Mutating a nanobody against a response regulator receiver domain

The target is a response regulator receiver domain-containing protein from Oxalobacteraceae.

Target sequence: MPTSSPRVLVVDDDCDVADFLTEALGLHGIQACCAYGGAEALQLVREFRPDALLLDLAMLNIDGFDVASAVRATGEVPYLVALSSCNAPATRARTLAAGFNAHLAKPASIDTIVSTLRSRPLPA

Starting nanobody, numbered sequentially rather than by an antibody scheme: QVQLVESGGGLVQAEGSLRLSCLVSGDVPSLYILGWYRQAPGKQREFVARISLTGTLTYADSVRGRFTISKDNSKKTLYLQMGSLQPEDTAVYYCRLAAVGSYWGQGTQVTVSS

Structure prediction before any mutation:
Amino acid sequence: MPTSSPRVLVVDDDCDVADFLTEALGLHGIQACCAYGGAEALQLVREFRPDALLLDLAMLNIDGFDVASAVRATGEVPYLVALSSCNAPATRARTLAAGFNAHLAKPASIDTIVSTLRSRPLPA
Amino acid sequence: QVQLVESGGGLVQAEGSLRLSCLVSGDVPSLYILGWYRQAPGKQREFVARISLTGTLTYADSVRGRFTISKDNSKKTLYLQMGSLQPEDTAVYYCRLAAVGSYWGQGTQVTVSS
Repeated sequence: MPTSSPRVLVVDDDCDVADFLTEALGLHGIQACCAYGGAEALQLVREFRPDALLLDLAMLNIDGFDVASAVRATGEVPYLVALSSCNAPATRARTLAAGFNAHLAKPASIDTIVSTLRSRPLPA
Repeated sequence: QVQLVESGGGLVQAEGSLRLSCLVSGDVPSLYILGWYRQAPGKQREFVARISLTGTLTYADSVRGRFTISKDNSKKTLYLQMGSLQPEDTAVYYCRLAAVGSYWGQGTQVTVSS
């Protein structure tokens, strides 16, 4: 049985960016919902059971690294894509060391984000 | 670069009306949303209204029924029609364009006197 389109949880405490990304993914045929912060994200990971997270790193209180750490601690392995305003090699290395599967620098195009989500490796 | 220029602010008496405009120019991305935020003295900037990619209008509860957001794509202008204004609507109003990144205008002052 072929798998359906990935279920993506968009996480950004900037509500406009989160809503924009969620709608833009929908226009590209990707099922998405959004969380406006790290605490809501952790709740929705359990409820929505996403295949991937598109996760802003710079959030107040519970940031993107905190979310990634908490998600990995559950034993769940959704595909984690970091969105960052910084493209420095040290920032990329830090995201990979924290268990993110991909790192995209803002402003990434919506086509690049879609391509990254669709190219995720399927579980063996 | 995207530029956002607000106009139409000013001093108005309670129960009065104002119409804010925001001219959008520059290298505008092909997909984006537009909205209004405001910041009163001593408070955090708060959401007022937005138009989604599909044209859905969303309003903060505090302004629902009194404010109307709209846009005119031919004039590249976002509007906020504000009616039944109260002193608590006094704030700097900001136009915002959001996509993967986001852009803010400089703000326009609205002052509502009792």

All structures and binding outcomes here are computed predictions, not measurements.

Problem: Does A99P+S102E improve the starting nanobody's binding, or is it a liability?

Solution: It's predicted to be a serious liability. In the binder's CDR3 loop, A99 rests against target F20 and S102 grazes target D14, but the variant has no reliable placement. Proline may distort the loop, and glutamate may be repelled by D14, though the effects cannot be separated. The starting nanobody remains the working design.

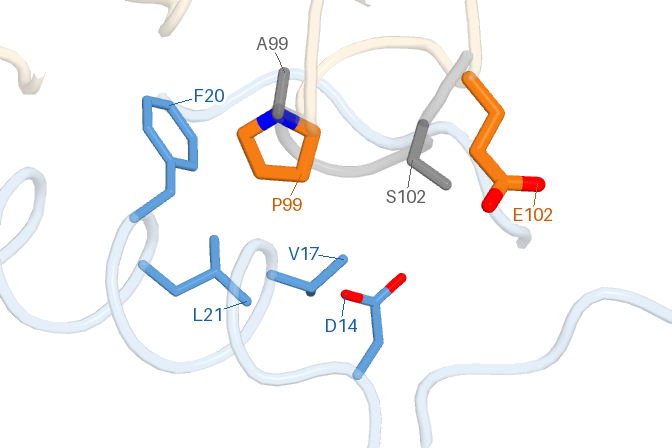
A99P+S102E near target D14, V17, F20 and L21, with old side chains gray, new ones orange and target residues blue. These views use one predicted model apiece and draw its polar contacts as dashes; the description keeps to bonds found in a majority of the models.

Problem: What is your verdict on Y32V+I33L+L53H+A99W: a help, a hindrance or neither?

Solution: A major hindrance to predicted binding. All four original binder residues touch target F20, Y32 only faintly, while I33 also meets target D16 and L53 meets E23 and A24. The variant cannot be placed with confidence, perhaps because so much of the surface fitting around F20 changes at once. The mutations are dropped.

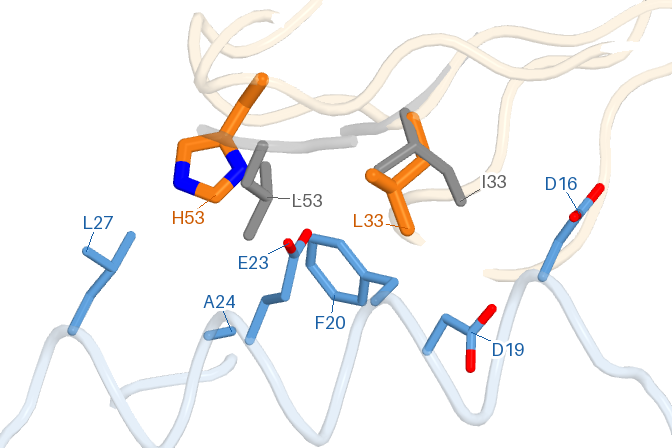
L53H+I33L, laid onto the earlier pose, near target D16, F20, E23 and A24.

Problem: How would R50N+L53R+R96Y+V100W change the binder's engagement with the target?

Solution: It greatly weakens modelled engagement and is discarded. Binder R50 loses its salt bridges to target D16 and D19, and R96 loses those to D14 and D16. The nanobody adopts another pose, with its N50 hydrogen bonding to target Q43 and its W100 lying on a patch that includes target V8 and F48. Removing both positive charges plausibly unmoors it from the acidic site.

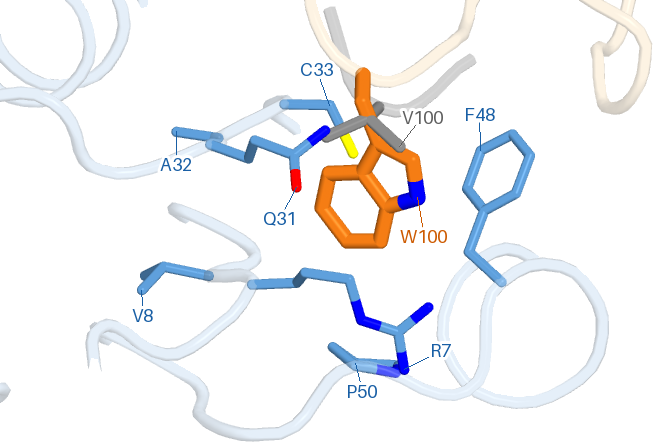
V100W near target R7, V8, C33 and F48, with the old binder laid onto the new pose.

Problem: Which word fits the R50K+L53H variant's binding: stronger or weaker?

Solution: Much weaker, by prediction, and no dependable pose emerges. Lysine preserves the charge that binder R50 offers target D16 and D19. Histidine, however, puts a polar ring where binder L53, in CDR2, fits against target F20, E23 and A24. That makes L53H the likelier cause, although it is not tested alone. Neither mutation is kept.

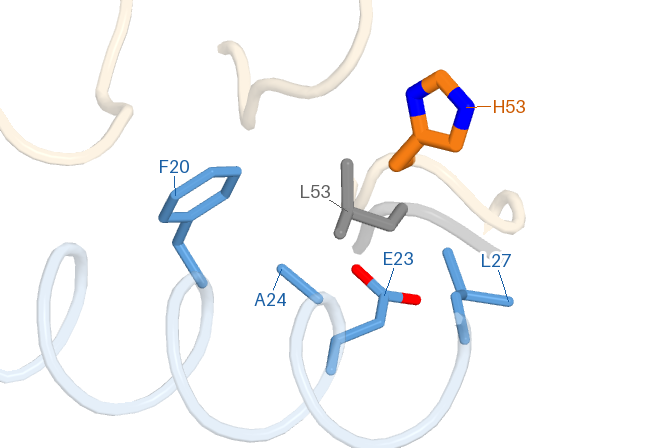
L53H beside target F20, E23, A24 and L27.

Problem: True or false: does L31M+Y32M strengthen binding to the target?

Solution: False; predicted binding is essentially unchanged. In CDR1, M31 keeps leucine's contact with target F20 and extends to A24 and H28, while M32 stays marginal. Binder I33 shifts from target D16 to D19, and binder T54 loses its hydrogen bond to target E23. Gains and losses may cancel, and the working design stands.

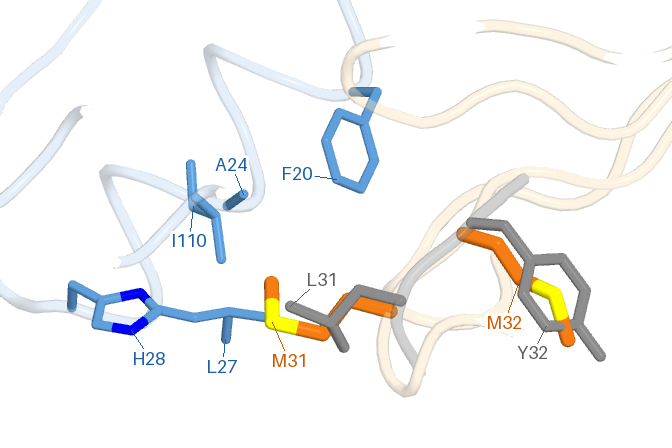
L31M+Y32M near target F20, A24, L27 and H28.

Problem: What's the binding verdict on Y32W+V100A?

Solution: Unfavorable: weaker computed binding. Binder V100 lies against target P107, A108 and I113, whereas the shorter alanine reaches only A108. Binder W32 merely brushes target F20, as the tyrosine does. The lost nonpolar contact seems the simplest explanation, and the pair is set aside.

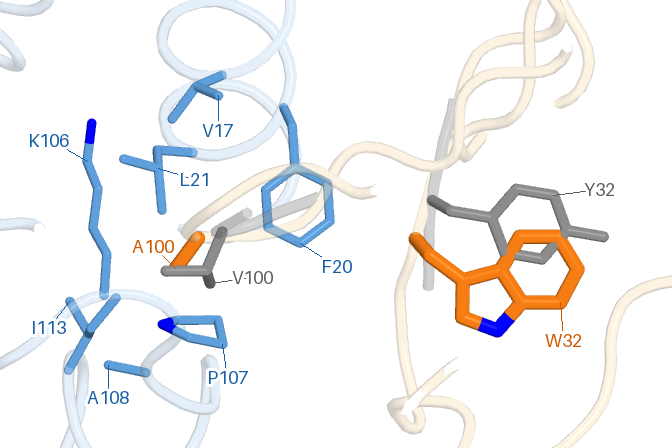
Y32W+V100A near target F20, P107, A108 and I113.

Problem: Does Y32V+L53R+T54Y+R96K improve binding, or is it a liability?

Solution: It's a large predicted liability and is not adopted. Binder L53 and T54 normally hold target E23 through hydrogen bonds, with the leucine also covering F20 and A24. Arginine and tyrosine may fit poorly against this helix, but without a trustworthy pose, the mutations at binder positions 32 and 96 cannot be ruled out.

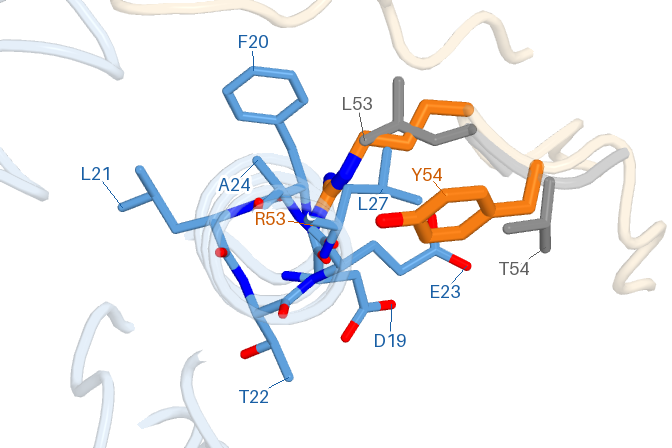
L53R+T54Y, laid onto the earlier pose, near target F20, E23, A24 and L27.

Problem: Is R50H+S52A+T54I+A98I a help, a hindrance or neither?

Solution: Neither, really, as modelled. The binder gives up R50's salt bridges to target D16 and D19, along with the hydrogen bonds from its S52 and T54 to target E23. Meanwhile binder I98 spans target D16, V17 and F20, where alanine meets only D16. Added hydrophobic contact may offset the polar losses. The working design stays the same.

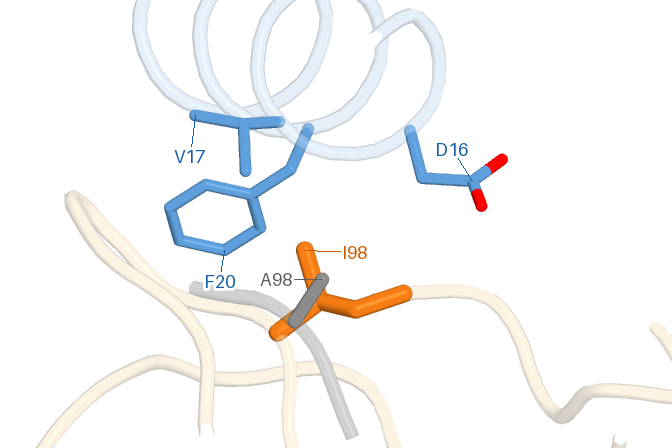
A98I beside target D16, V17 and F20.

Problem: How would R96K+A99N change engagement with the target?

Solution: It strengthens predicted engagement, and both mutations enter the working design. Binder K96 retains the salt bridges to target D14 and D16, and N99 still rests on target F20. The differences appear nearby: binder S102 gains a hydrogen bond to target D14, and V100 trades target A108 and I113 for K106. CDR3 may settle more favorably, though neither mutation can take sole credit.

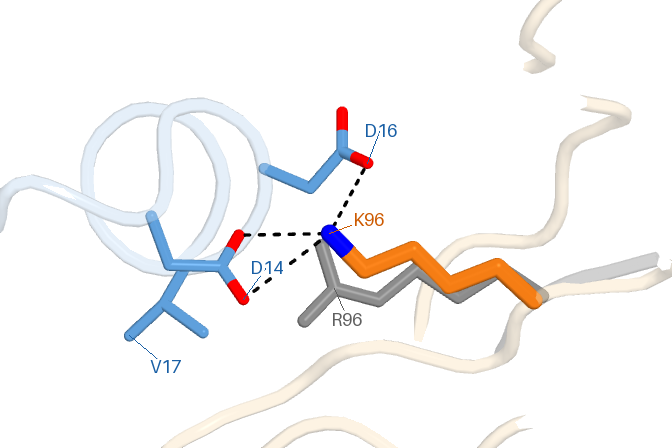
R96K beside target D14, D16 and V17.

Problem: Is the S52G+K96D variant's binding stronger or weaker?

Solution: Far weaker in the computation, which finds no convincing pose. Aspartate places a negative charge where binder K96 pairs with target D14 and D16, probably turning attraction into repulsion. Glycine also removes the hydroxyl through which binder S52 bonds to target E23. Both mutations are left behind.

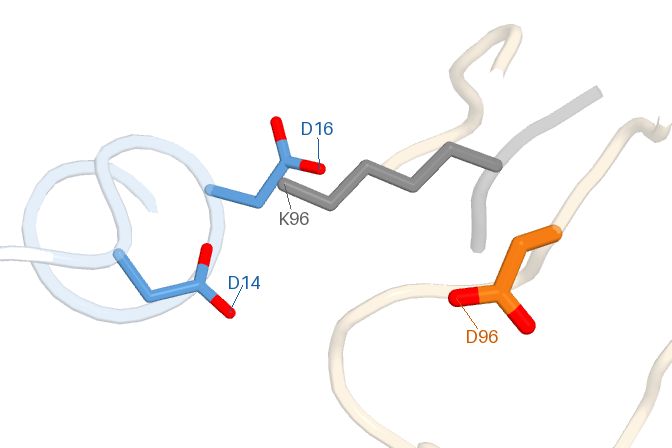
K96D beside target D14 and D16.

Problem: Is it true or false that L53G+V100M strengthens binding?

Solution: False; binding is expected to weaken. Binder M100 reaches target L21, L83, P107 and I113 and makes a backbone hydrogen bond to K106, the residue valine leans on. But binder G53, while keeping its backbone bond to target E23, loses leucine's packing against F20, E23, A24 and L27. That loss appears to outweigh any gain, so the pair is not retained.

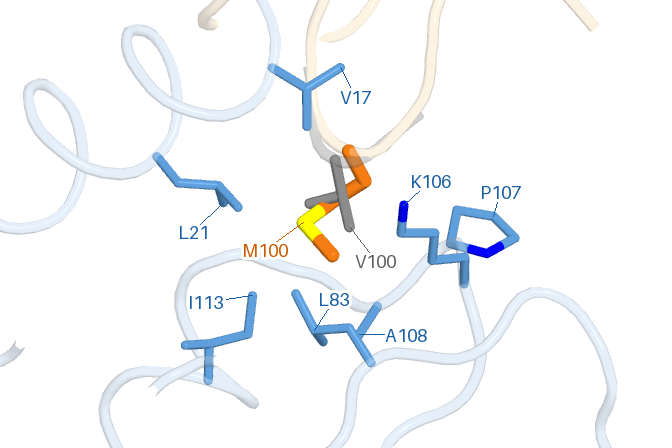
V100M among target L21, L83, K106, P107 and I113.

Problem: What's the verdict on I33L+T54L?

Solution: Favorable: stronger predicted binding, and both mutations carry forward. Binder L54 gives up threonine's side-chain hydrogen bond to target E23 but keeps the backbone bond and the contacts with E23 and L27. Binder L33 stays on target D16 and leaves F20. Leucine may be a better neighbor for the nonpolar target L27, but the contacts alone do not explain the gain.

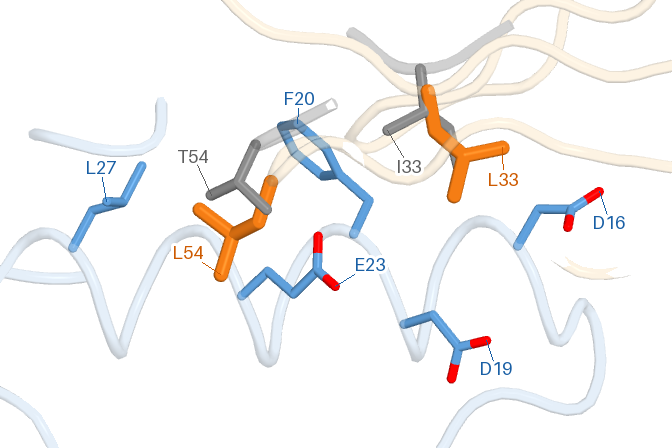
I33L+T54L near target D16, F20, E23 and L27.

Problem: Does L33M+G101Y improve binding, or is it a liability?

Solution: Neither; it's predicted to be neutral. Binder M33 adds target D19 and F20 to its D16 contact. In CDR3, Y101 lies against target K106 and P107, where glycine only skims V17. Touching more of the target evidently need not help, and the working design is unchanged.

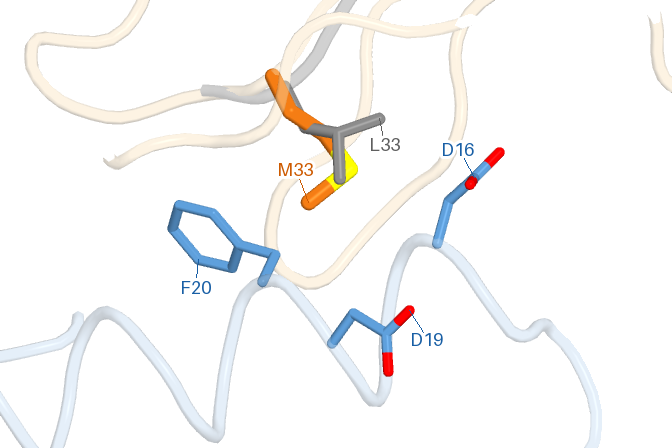
L33M beside target D16, D19 and F20.

Problem: Would you call S52N+N99D+V100L+S102G a help, a hindrance or neither?

Solution: A severe hindrance to modelled binding, so it is dropped. Binder N52 still bonds to target E23, and L100 trades target K106 for F20, L21, A108 and I113. However, binder G102 cannot make serine's hydrogen bond to target D14, and L54 loses its hold on target E23 and L27. Binder D99 stays on F20 but brings negative charge toward an acidic surface, which may compound those losses.

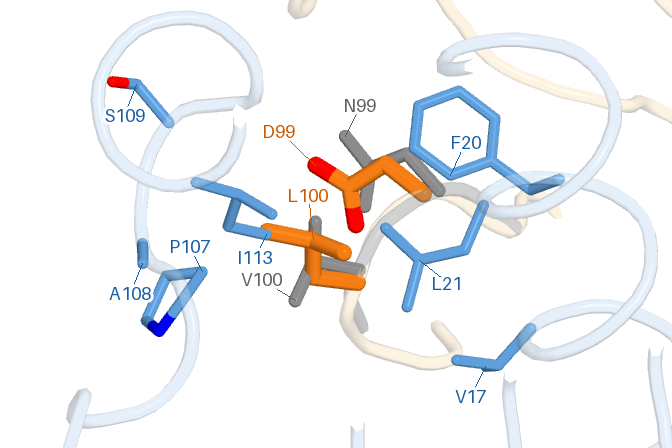
N99D+V100L near target F20, L21, A108 and I113.

Problem: How would R50Q+L54H+K96H+N99R change the binder's engagement?

Solution: It sharply weakens predicted engagement, leaving no credible pose. Glutamine and a mostly uncharged histidine replace binder R50, now paired with target D16, and K96, paired with D14 and D16. Losing those salt bridges is a plausible cause, though the mutations facing target L27 and F20 may contribute. None is kept.

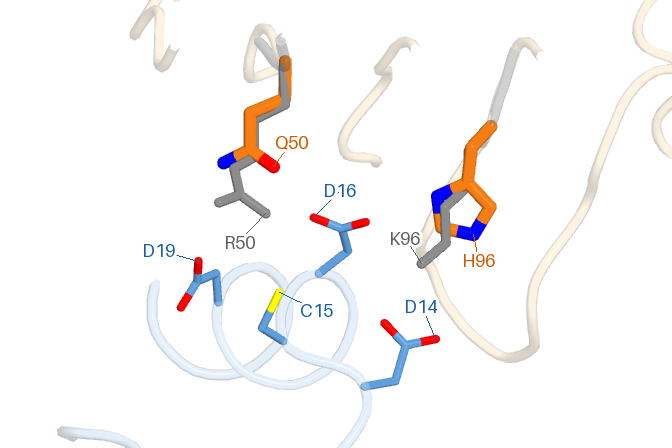
R50Q+K96H, laid onto the earlier pose, near target D14, C15, D16 and D19.

Problem: Which word describes binding with L31E+R50K+A98S+G101I: stronger or weaker?

Solution: Stronger, as computed, and all four join the working design. Binder K50 forms salt bridges to target D16 and D19, where arginine at this stage reaches only D16. Binder I101 adds contact with target K106, while E31 and S98 preserve contacts with target F20 and D16, respectively. The extra bridge and packing are reasonable explanations, but neither is isolated.

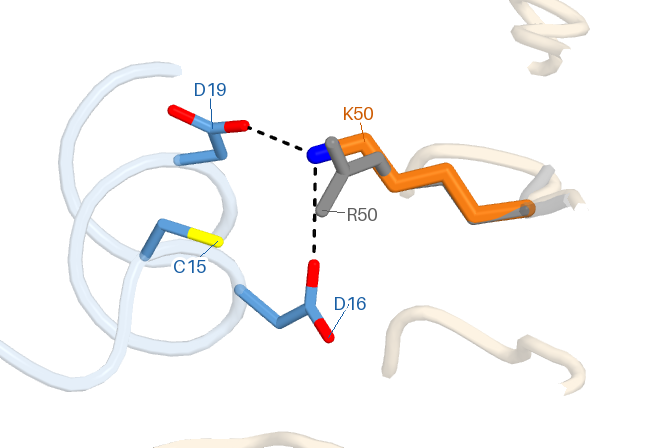
R50K beside target C15, D16 and D19.

The best design overall carries L31E+I33L+R50K+T54L+R96K+A98S+A99N+G101I. It is predicted to bind far better than the start, with a confidently modelled interface.

Final sequence: QVQLVESGGGLVQAEGSLRLSCLVSGDVPSEYLLGWYRQAPGKQREFVAKISLLGTLTYADSVRGRFTISKDNSKKTLYLQMGSLQPEDTAVYYCKLSNVISYWGQGTQVTVSS

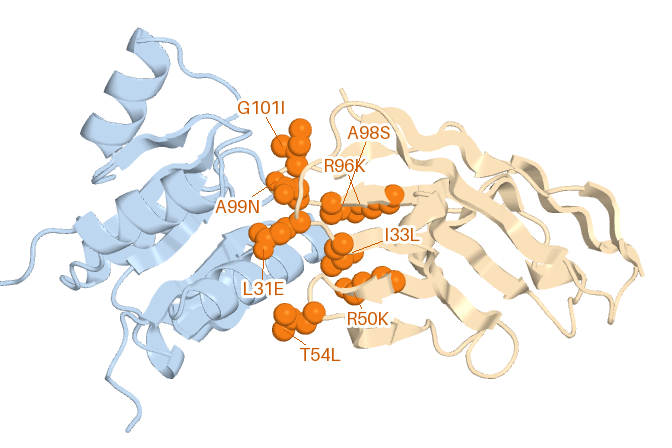
The final complex, with the target pale blue, the binder pale orange and side chains that differ from the start as orange spheres.

Because every round combines mutations, preferences at single positions are inferences. The predictions favor positive charge facing target D14, D16 and D19, supplied in the best design by lysines at binder positions 50 and 96 and supported by hydrogen bonds from binder Y37 and S102. The charge at 96 looks the more important: every variant lacking it fares far worse, whereas one lacking the charge at 50 holds level.

Along the target helix bearing F20, E23, A24 and L27, the predictions favor leucines at binder positions 53 and 54, with binder S52 bonding to E23. In CDR3, they favor a compact, uncharged residue such as asparagine at 99 against target F20, and valine and isoleucine at 100 and 101 beside target K106. They argue against replacing binder L53 or V100, putting an acid at 96, placing proline, tryptophan or a charged residue at 99, or gaining new contacts at the expense of the grip on that helix.